Q: What is the target, and where does the binder sit on it?

A: It is an archaeal PIN domain-containing protein. The site is mostly helical, with a hydrophobic stretch bordered by charged residues and an acidic cluster to one side. The binder, a 73-residue minibinder, meets it mainly through helices 2, 3 and 4.

Q: The target sequence is MFLIDTNIFLEIMLQQEKKEKCKRFLRENIGKLKISDFSLHSIGVILFKLGKLDYFGKFIEDILPNIDLLALDIDLYKNLPKIVEEMNLDFDDSYHYLLAKSNKLKIVTMDSDFEKIKDVEIIFL

The starting binder is NDDEELARLPRRDRRLRRLQRAEAELAARHSPAELRALARQEFIEQSRFFAELFGSPNGPDSPRSQEILRKLN

Here is the predicted structure of the unmutated complex.
Amino acid sequence: MFLIDTNIFLEIMLQQEKKEKCKRFLRENIGKLKISDFSLHSIGVILFKLGKLDYFGKFIEDILPNIDLLALDIDLYKNLPKIVEEMNLDFDDSYHYLLAKSNKLKIVTMDSDFEKIKDVEIIFL
Amino acid sequence: NDDEELARLPRRDRRLRRLQRAEAELAARHSPAELRALARQEFIEQSRFFAELFGSPNGPDSPRSQEILRKLN
């Protein structure tokens, strides 16, 4: 099961350089894909600031019935400050690390900041 | 140096700046009519891909997609 990072979706939606690699990964692993509530929110914020909020509406229409949306268990939020400190990750990356770890997910990303993580499997695209 | 400047921003801000730069590069090379055509194609490709991937019917042909395409015309 895969936790898909925000930039994987945006790469496709905005026709960026690695879009075909991102499309291939999602296509090959359909049924195993999860998105965090932070990633969904981030996609919305970014598309709003780009003047493409309509893209977000259509994206939600297509994915919402067929992808698992995950949120960090409220009882685990108290652990985030220590993870930020120990892992030297920013808050968003620390959230995704803990979310993936607690749900036994692999992280799929294009962000090299995840290279330091050793106890969660990271798939770099 | 753009890479050093980007590294100083929070991750979401780095991603947004990269995307805004890509849009600025397109705007420097294209007329307004060409930019609308590129936006229509961008939306069609996104709509088709995610609809097919997740089993949603009528990707670019859906009523919502057609409304959005009219706005991009």
């Amino acid at each position: 099961m895969f936790l898909i990072d925000t930039n994987i979706f945006l790469e496709i939606m905005l026709q960026q350089e690695k879009k075909e690699k991102c499309k291939r990964f999602l296509r090959e692993n359909i049924g195993k894909l999860k998105i965090s509530d932070f990633s969904l929110h981030s996609i919305g914020v970014i598309l709003f600031k780009l003047g493409k909020l309509d893209y977000f509406g259509k994206f939600i229409e297509d994915i919402l019935p067929n992808i698992d949306l995950l949120a960090l268990d409220i009882d685990l939020y108290k652990n985030l400050p220590k993870i930020v400190e120990e892992m030297n990750l920013d808050f968003d990356d620390s959230y995704h690390y803990l979310l993936a770890k607690s749900n036994k997910l692999k992280i799929v990303t294009m962000d090299s900041d995840f290279e330091k993580i050793k106890d969660v499997e990271i798939i770099f695209l | 140096n753009d890479d050093e400047e980007l590294a100083r921003l929070p991750r979401r801000d780095r991603r947004l700046r990269r995307l805004q730069r890509a849009e600025a590069e397109l705007a420097a090379r294209h007329s307004p009519a060409e930019l609308r055509a590129l936006a229509r194609q961008e939306f069609i490709e996104q709509s088709r891909f995610f609809a097919e991937l997740f089993g949603s019917p009528n990707g670019p042909d859906s009523p919502r997609s057609q409304e959005i395409l009219r706005k991009l015309n």

How are substitutions judged?

A: Each design is built on the running best and compared with it. All structures and binding changes here are computed predictions, not laboratory measurements.

Q: What happens with isoleucine in place of the binder's Leu19 and leucine in place of Ser47?

A: Predicted affinity falls. In helix 2, Ile19 still touches the target's Leu14 and Leu50 but no longer Gln16. In helix 3, Leu47 rests against target Lys58, where serine made a hydrogen bond. Either loss could be responsible.

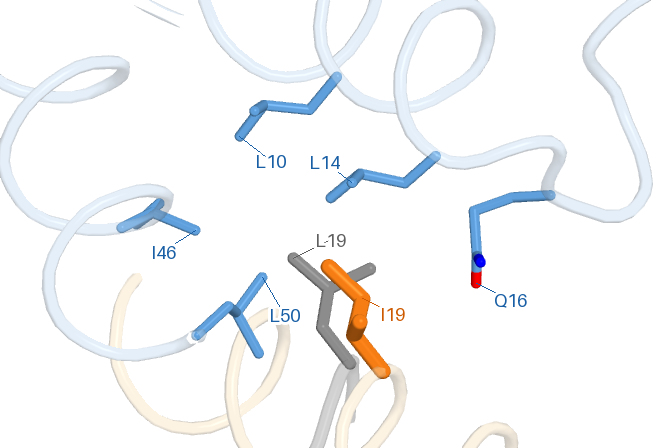
Isoleucine in place of binder Leu19 near target Leu14, Gln16 and Leu50, with the old side chain gray, the new one orange and target residues blue. Each close-up shows one of several predicted models, with close polar atoms joined by dashes; the text counts only contacts that most of the models share.

Q: And glutamate in place of Arg15, in the binder's helix 2?

A: This design ranks higher and becomes the running best. Arginine lay against the target's Thr6, Asn7, Leu10 and Ile46, whereas glutamate hydrogen-bonds to Asn7. A shorter hydrogen-bond acceptor may suit this spot, and it may also ease repulsion among the binder's neighboring arginines.

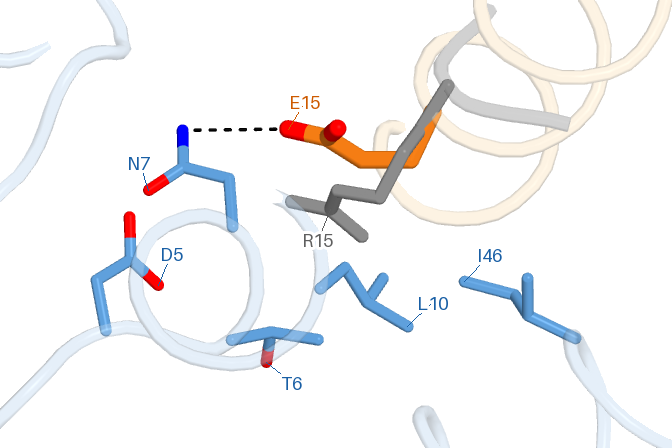
Glutamate in place of binder Arg15, with target Thr6, Asn7, Leu10 and Ile46.

Q: What about phenylalanine in place of Arg18, a turn along that helix?

A: The ranking hardly moves, so Arg18 stays. Its salt bridge to the target's Glu11 gives way to a glancing contact with Gln16, which suggests that the bridge contributes little.

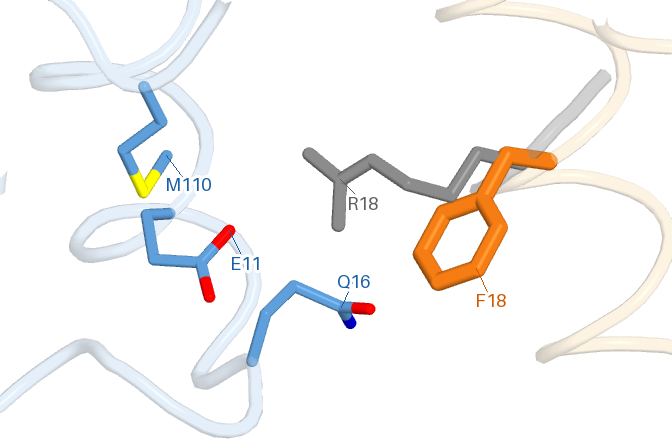
Phenylalanine in place of binder Arg18, with target Glu11 and Gln16.

Q: Suppose the binder has glutamate in place of Phe54 and glutamine in place of Arg64?

A: The pair is predicted to weaken binding and is dropped. Phe54, in helix 3, nestled among the target's Ile30, Leu33, Ile63 and Ile67. Glutamate abandons those hydrophobic contacts and sits near the like-charged target Asp62. In helix 4, Gln64 loses arginine's salt bridge to target Glu61. Both changes plausibly hurt.

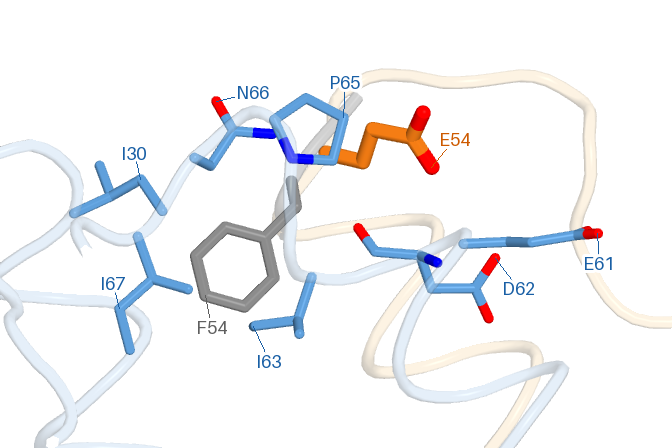
Glutamate in place of binder Phe54, with target Ile30, Asp62, Ile63 and Ile67.

Q: How does tyrosine in place of Gln46, in the binder's helix 3, fare?

A: Predicted affinity rises, giving a new running best. Glutamine lay against the target's Met13. Tyrosine keeps that contact, reaches Tyr55 and Lys58, and hydrogen-bonds to the backbone of Tyr55 and Phe59. The ring probably fills space while its hydroxyl anchors it.

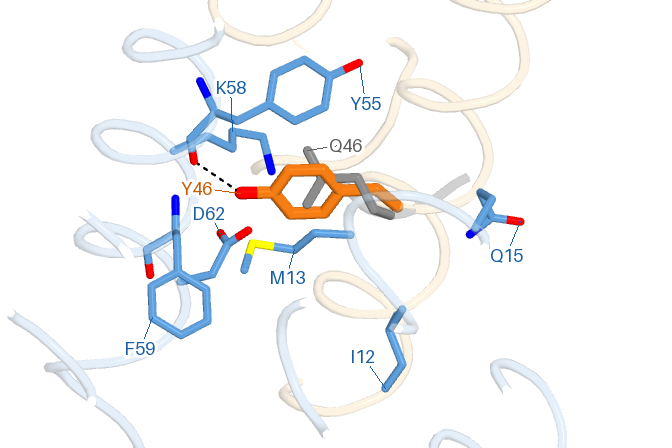
Tyrosine in place of binder Gln46, with target Met13, Tyr55, Lys58 and Phe59.

Q: What comes of serine in place of the binder's Ala22, with valine in place of Ser47?

A: The design ranks higher, and both substitutions are carried forward. Ser22, in helix 2, hydrogen-bonds to the target's Gln16, which alanine only grazed. Val47 settles against target Lys58, which serine only brushed in the preceding running best. Binder Tyr46 also reaches target Ile63. Neither substitution can take the credit alone.

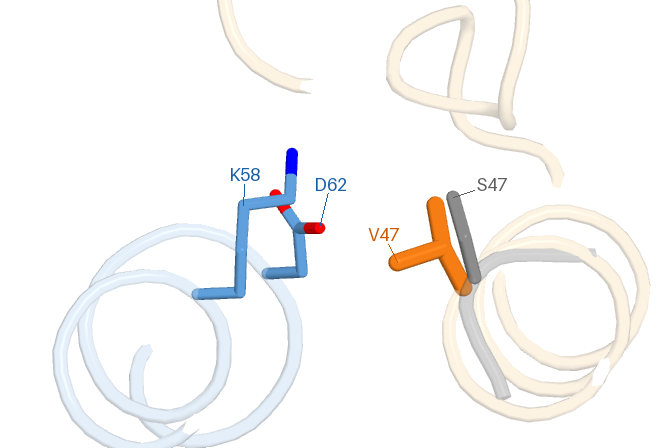
Valine in place of binder Ser47, with target Lys58 and Asp62.

Q: And asparagine in place of Phe43, in the binder's helix 3?

A: Predicted affinity falls sharply, so Phe43 stays. Its ring lay against the target's Tyr55 and Lys58. Asparagine still touches Tyr55 and hydrogen-bonds to Lys58, but a small polar group apparently cannot replace that broad nonpolar face.

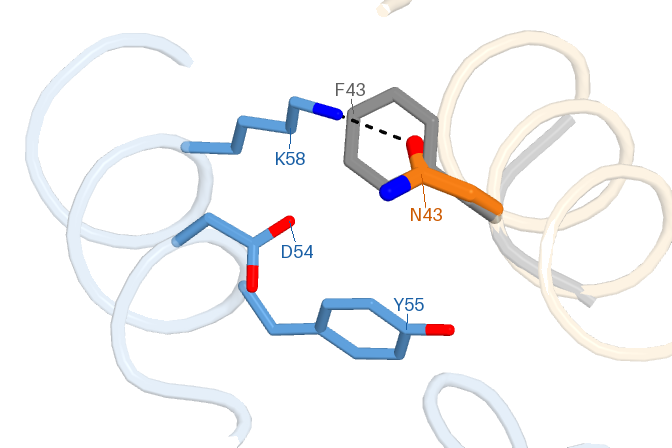
Asparagine in place of binder Phe43, with target Tyr55 and Lys58.

Q: What does leucine in place of the binder's Phe54 do?

A: It ranks lower. Leucine keeps contact with the target's Ile63 and Asn66 but loses Ile30 and Ile67. Together with the glutamate design, this suggests that the position needs reach as well as hydrophobicity.

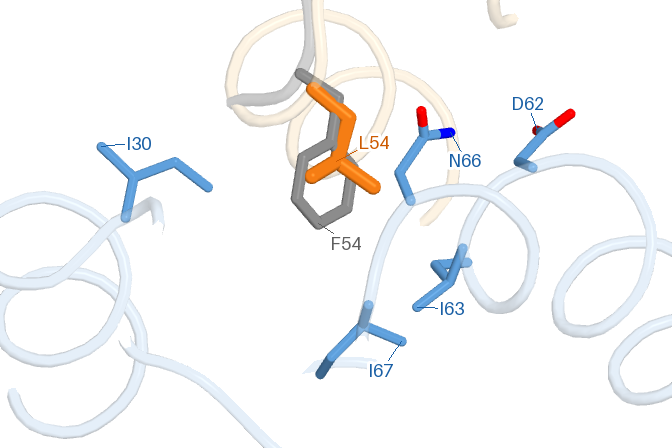
Leucine in place of binder Phe54, with target Ile30, Ile63, Asn66 and Ile67.

Q: How about histidine in place of Asn58, in the binder's loop after helix 3?

A: Predicted binding is essentially unchanged, and Asn58 is retained. A hydrogen bond to the target's Asp62 is exchanged for a backbone hydrogen bond with its Lys58 and a contact with Glu61, seemingly an even trade.

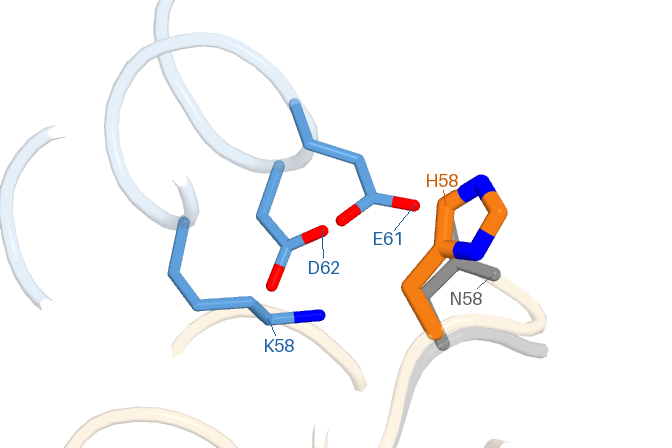
Histidine in place of binder Asn58, with target Lys58, Glu61 and Asp62.

Q: What if the binder has lysine in place of Arg12 and arginine in place of Lys71?

A: The design ranks level with the running best and is not adopted. Lys12, in helix 2, loses a hydrogen bond to the target's Ser42 but still lies along Ser42, Val45 and Ile46. Arg71, in helix 4, preserves the salt bridge to target Asp54. Either long, positive side chain seems adequate.

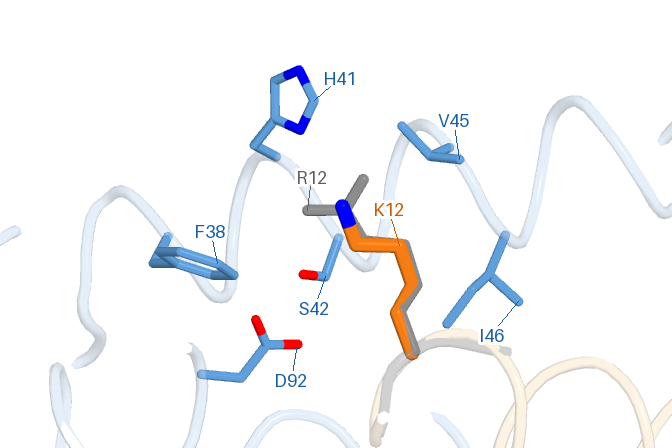
Lysine in place of binder Arg12, with target Ser42, Val45 and Ile46.

Q: And tyrosine in place of the binder's Phe43?

A: This is predicted to weaken binding. Tyrosine touches the same target residues, Tyr55 and Lys58, so the local contacts do not explain it. In helix 4, binder Arg64 and Ile68 lose contacts with target Asp54 and Lys58 respectively, perhaps because the added hydroxyl nudges that helix.

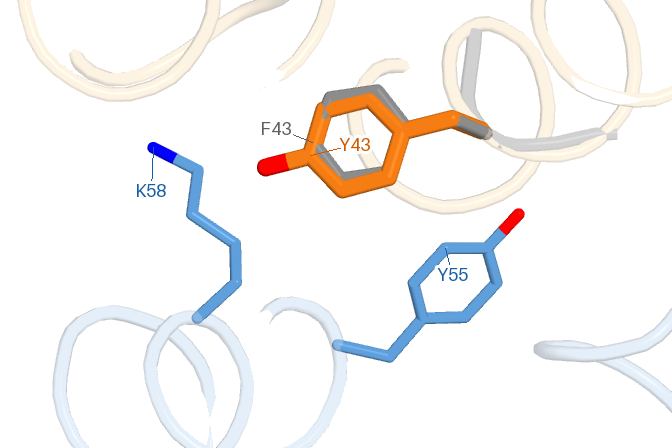
Tyrosine in place of binder Phe43, with target Tyr55 and Lys58.

Q: What follows from asparagine in place of the binder's Arg11 and serine in place of Glu42?

A: Predicted affinity drops. Arg11, in helix 2, formed salt bridges with the target's Asp5, Asp93 and Asp111. Asparagine hydrogen-bonds within that acidic cluster but cannot offset its charge. In helix 3, Ser42 touches only target Gln15, losing glutamate's salt bridge to Lys52 and hydrogen bond to Tyr55. The cost could come from either substitution or both.

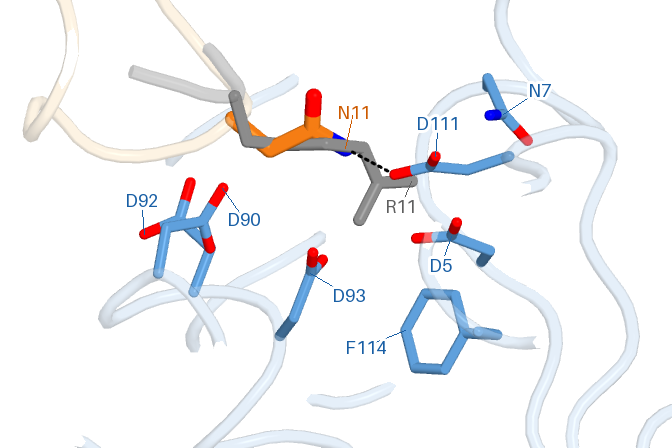
Asparagine in place of binder Arg11, with target Asp5, Asp92, Asp93 and Asp111.

Q: How does asparagine in place of Glu45, in the binder's helix 3, compare?

A: There is no real change in rank, so Glu45 remains. Both side chains touch the target's Gln15, and asparagine adds a hydrogen bond to it. The negative charge appears dispensable here.

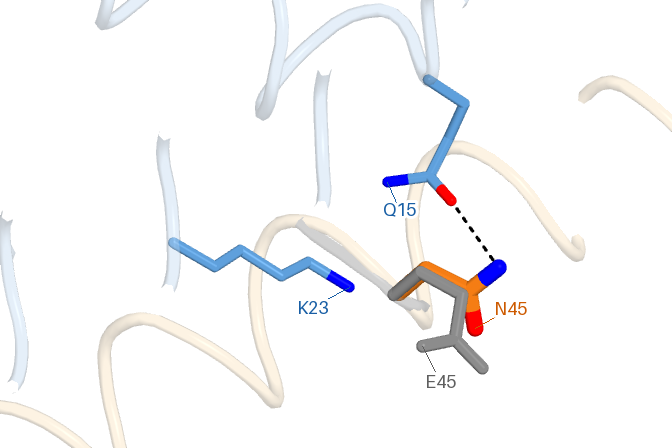
Asparagine in place of binder Glu45, with target Gln15 and Lys23.

Q: What about histidine in place of Ile68, in the binder's helix 4?

A: The design ranks lower. Isoleucine touched the target's Asp54 and Lys58, while histidine keeps only Asp54, and binder Arg64 loses its salt bridge to that aspartate. An aliphatic side chain probably fits better against the lysine's hydrocarbon stem.

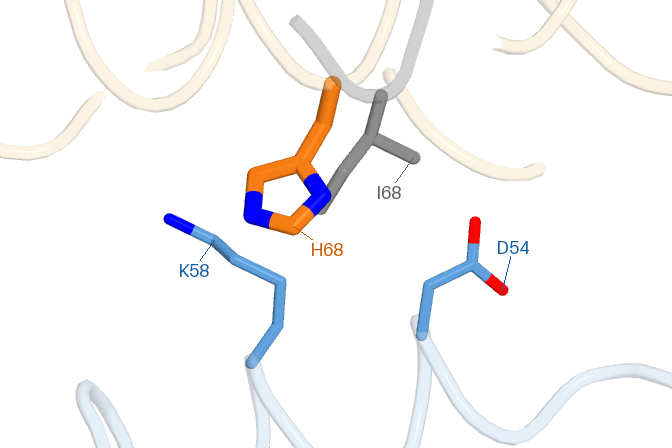
Histidine in place of binder Ile68, with target Asp54 and Lys58.

Q: And glycine in place of Leu16, in the binder's helix 2?

A: Predicted binding weakens. Leucine covered the target's Ile46, Lys49 and Leu50, whereas glycine only skims Ile46. The likely cost is an uncovered hydrophobic patch, and glycine also tends to destabilize helices.

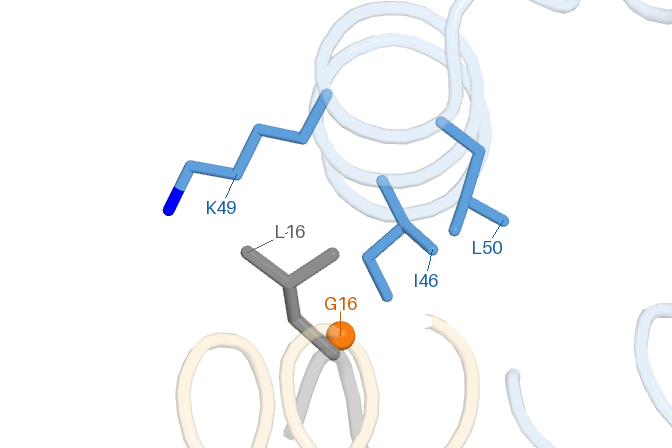
Glycine in place of binder Leu16, with target Ile46, Lys49 and Leu50.

Q: What happens with arginine in place of the binder's Ser22?

A: Predicted affinity holds steady, and Ser22 is kept. Arginine gives up the hydrogen bond to the target's Gln16 and only brushes Gln16 and Glu17, so that bond seems not to be essential.

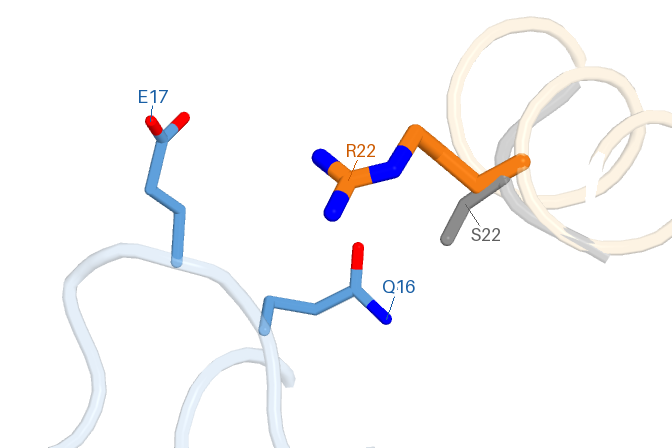
Arginine in place of binder Ser22, with target Gln16 and Glu17.

Q: And lysine in place of the binder's Tyr46?

A: It ranks far lower. Lysine still touches the target's Met13 and Tyr55, but loses Lys58, Ile63 and the backbone hydrogen bonds. Binder Glu42 also parts from target Tyr55. A flexible, charged side chain probably suits this largely hydrophobic pocket poorly.

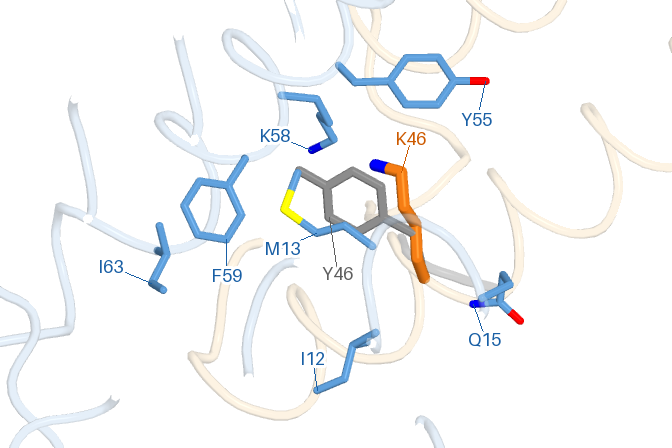
Lysine in place of binder Tyr46, with target Met13, Tyr55, Lys58, Phe59 and Ile63.

Q: How does threonine in place of the binder's Ser22 fare?

A: It ranks alongside the running best without replacing it. Threonine makes the same hydrogen bond to the target's Gln16. As with arginine, the position looks tolerant.

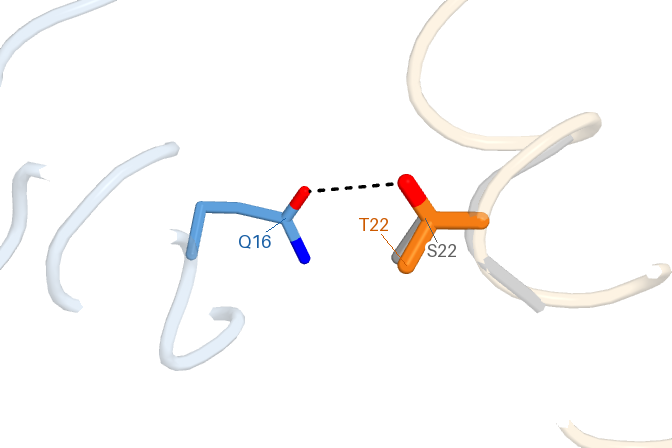
Threonine in place of binder Ser22, with target Gln16.

Q: What about leucine in place of Glu45 and serine in place of Phe50, both in the binder's helix 3?

A: Predicted affinity falls, and neither is kept. Leu45 touches the target's Gln15, as glutamate did. Phe50 lay against target Ile12, Leu26 and Ile63, while serine merely grazes Asp62 and Ile63. Since position 45 tolerated asparagine, the missing ring is the likelier cause, though it is not tested alone.

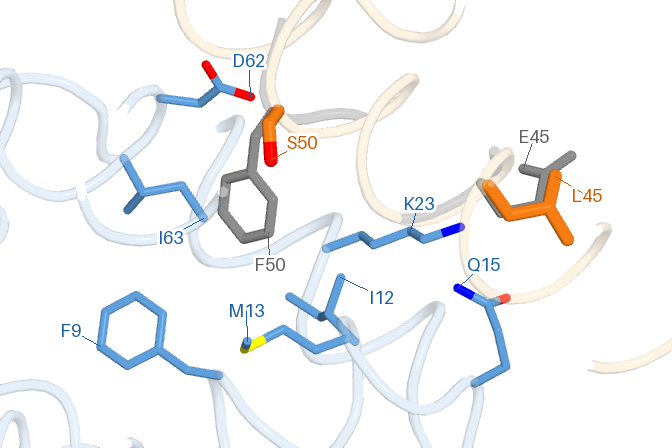
Serine in place of binder Phe50 and leucine in place of Glu45, with target Ile12, Gln15, Asp62 and Ile63.

Q: Which design is best overall?

A: The one with glutamate in place of Arg15, serine in place of Ala22, tyrosine in place of Gln46 and valine in place of Ser47. It ranks far above the start, and its interface is predicted with confidence.

Its sequence is NDDEELARLPRRDRELRRLQRSEAELAARHSPAELRALARQEFIEYVRFFAELFGSPNGPDSPRSQEILRKLN

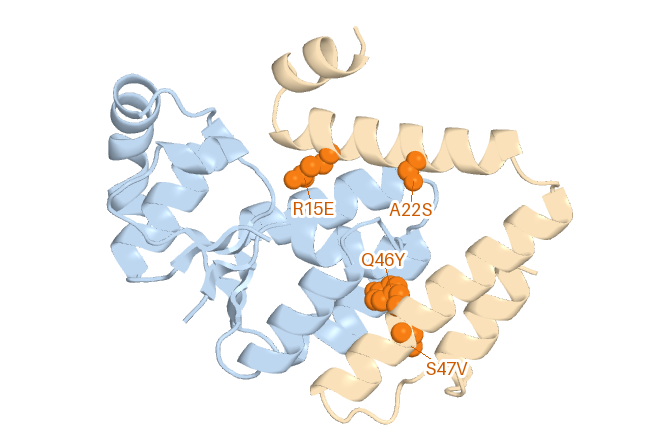
The whole final complex, with the target pale blue, the binder pale orange and side chains that differ from the start as orange spheres.

Q: So what does this target want from a binder?

A: The predictions favor an aromatic face on binder helix 3. Phe43 lies against the target's Tyr55 and Lys58, Tyr46 combines a ring with hydrogen bonds to the target backbone, and Phe54 spans target Ile30, Ile63 and Ile67. Binder Phe50 probably belongs with them. On the flanking helices, the predictions favor aliphatic side chains at Leu16 and Ile68, and glutamate over arginine at position 15.

With less certainty, because the evidence comes from paired substitutions, they favor binder Arg11 in the target's acidic cluster, Glu42 beside target Lys52, Leu19 against target Leu14 and Leu50, and Val47 against target Lys58. Binder positions 18, 22, 45 and 58 tolerate the single substitutions tried, and 12 and 71 accept an exchange of positive residues.

The changes to avoid are those that shrink the hydrophobic anchors or put charge among them, and even an added hydroxyl at position 43. A new hydrogen bond is not predicted to make up for a lost ring.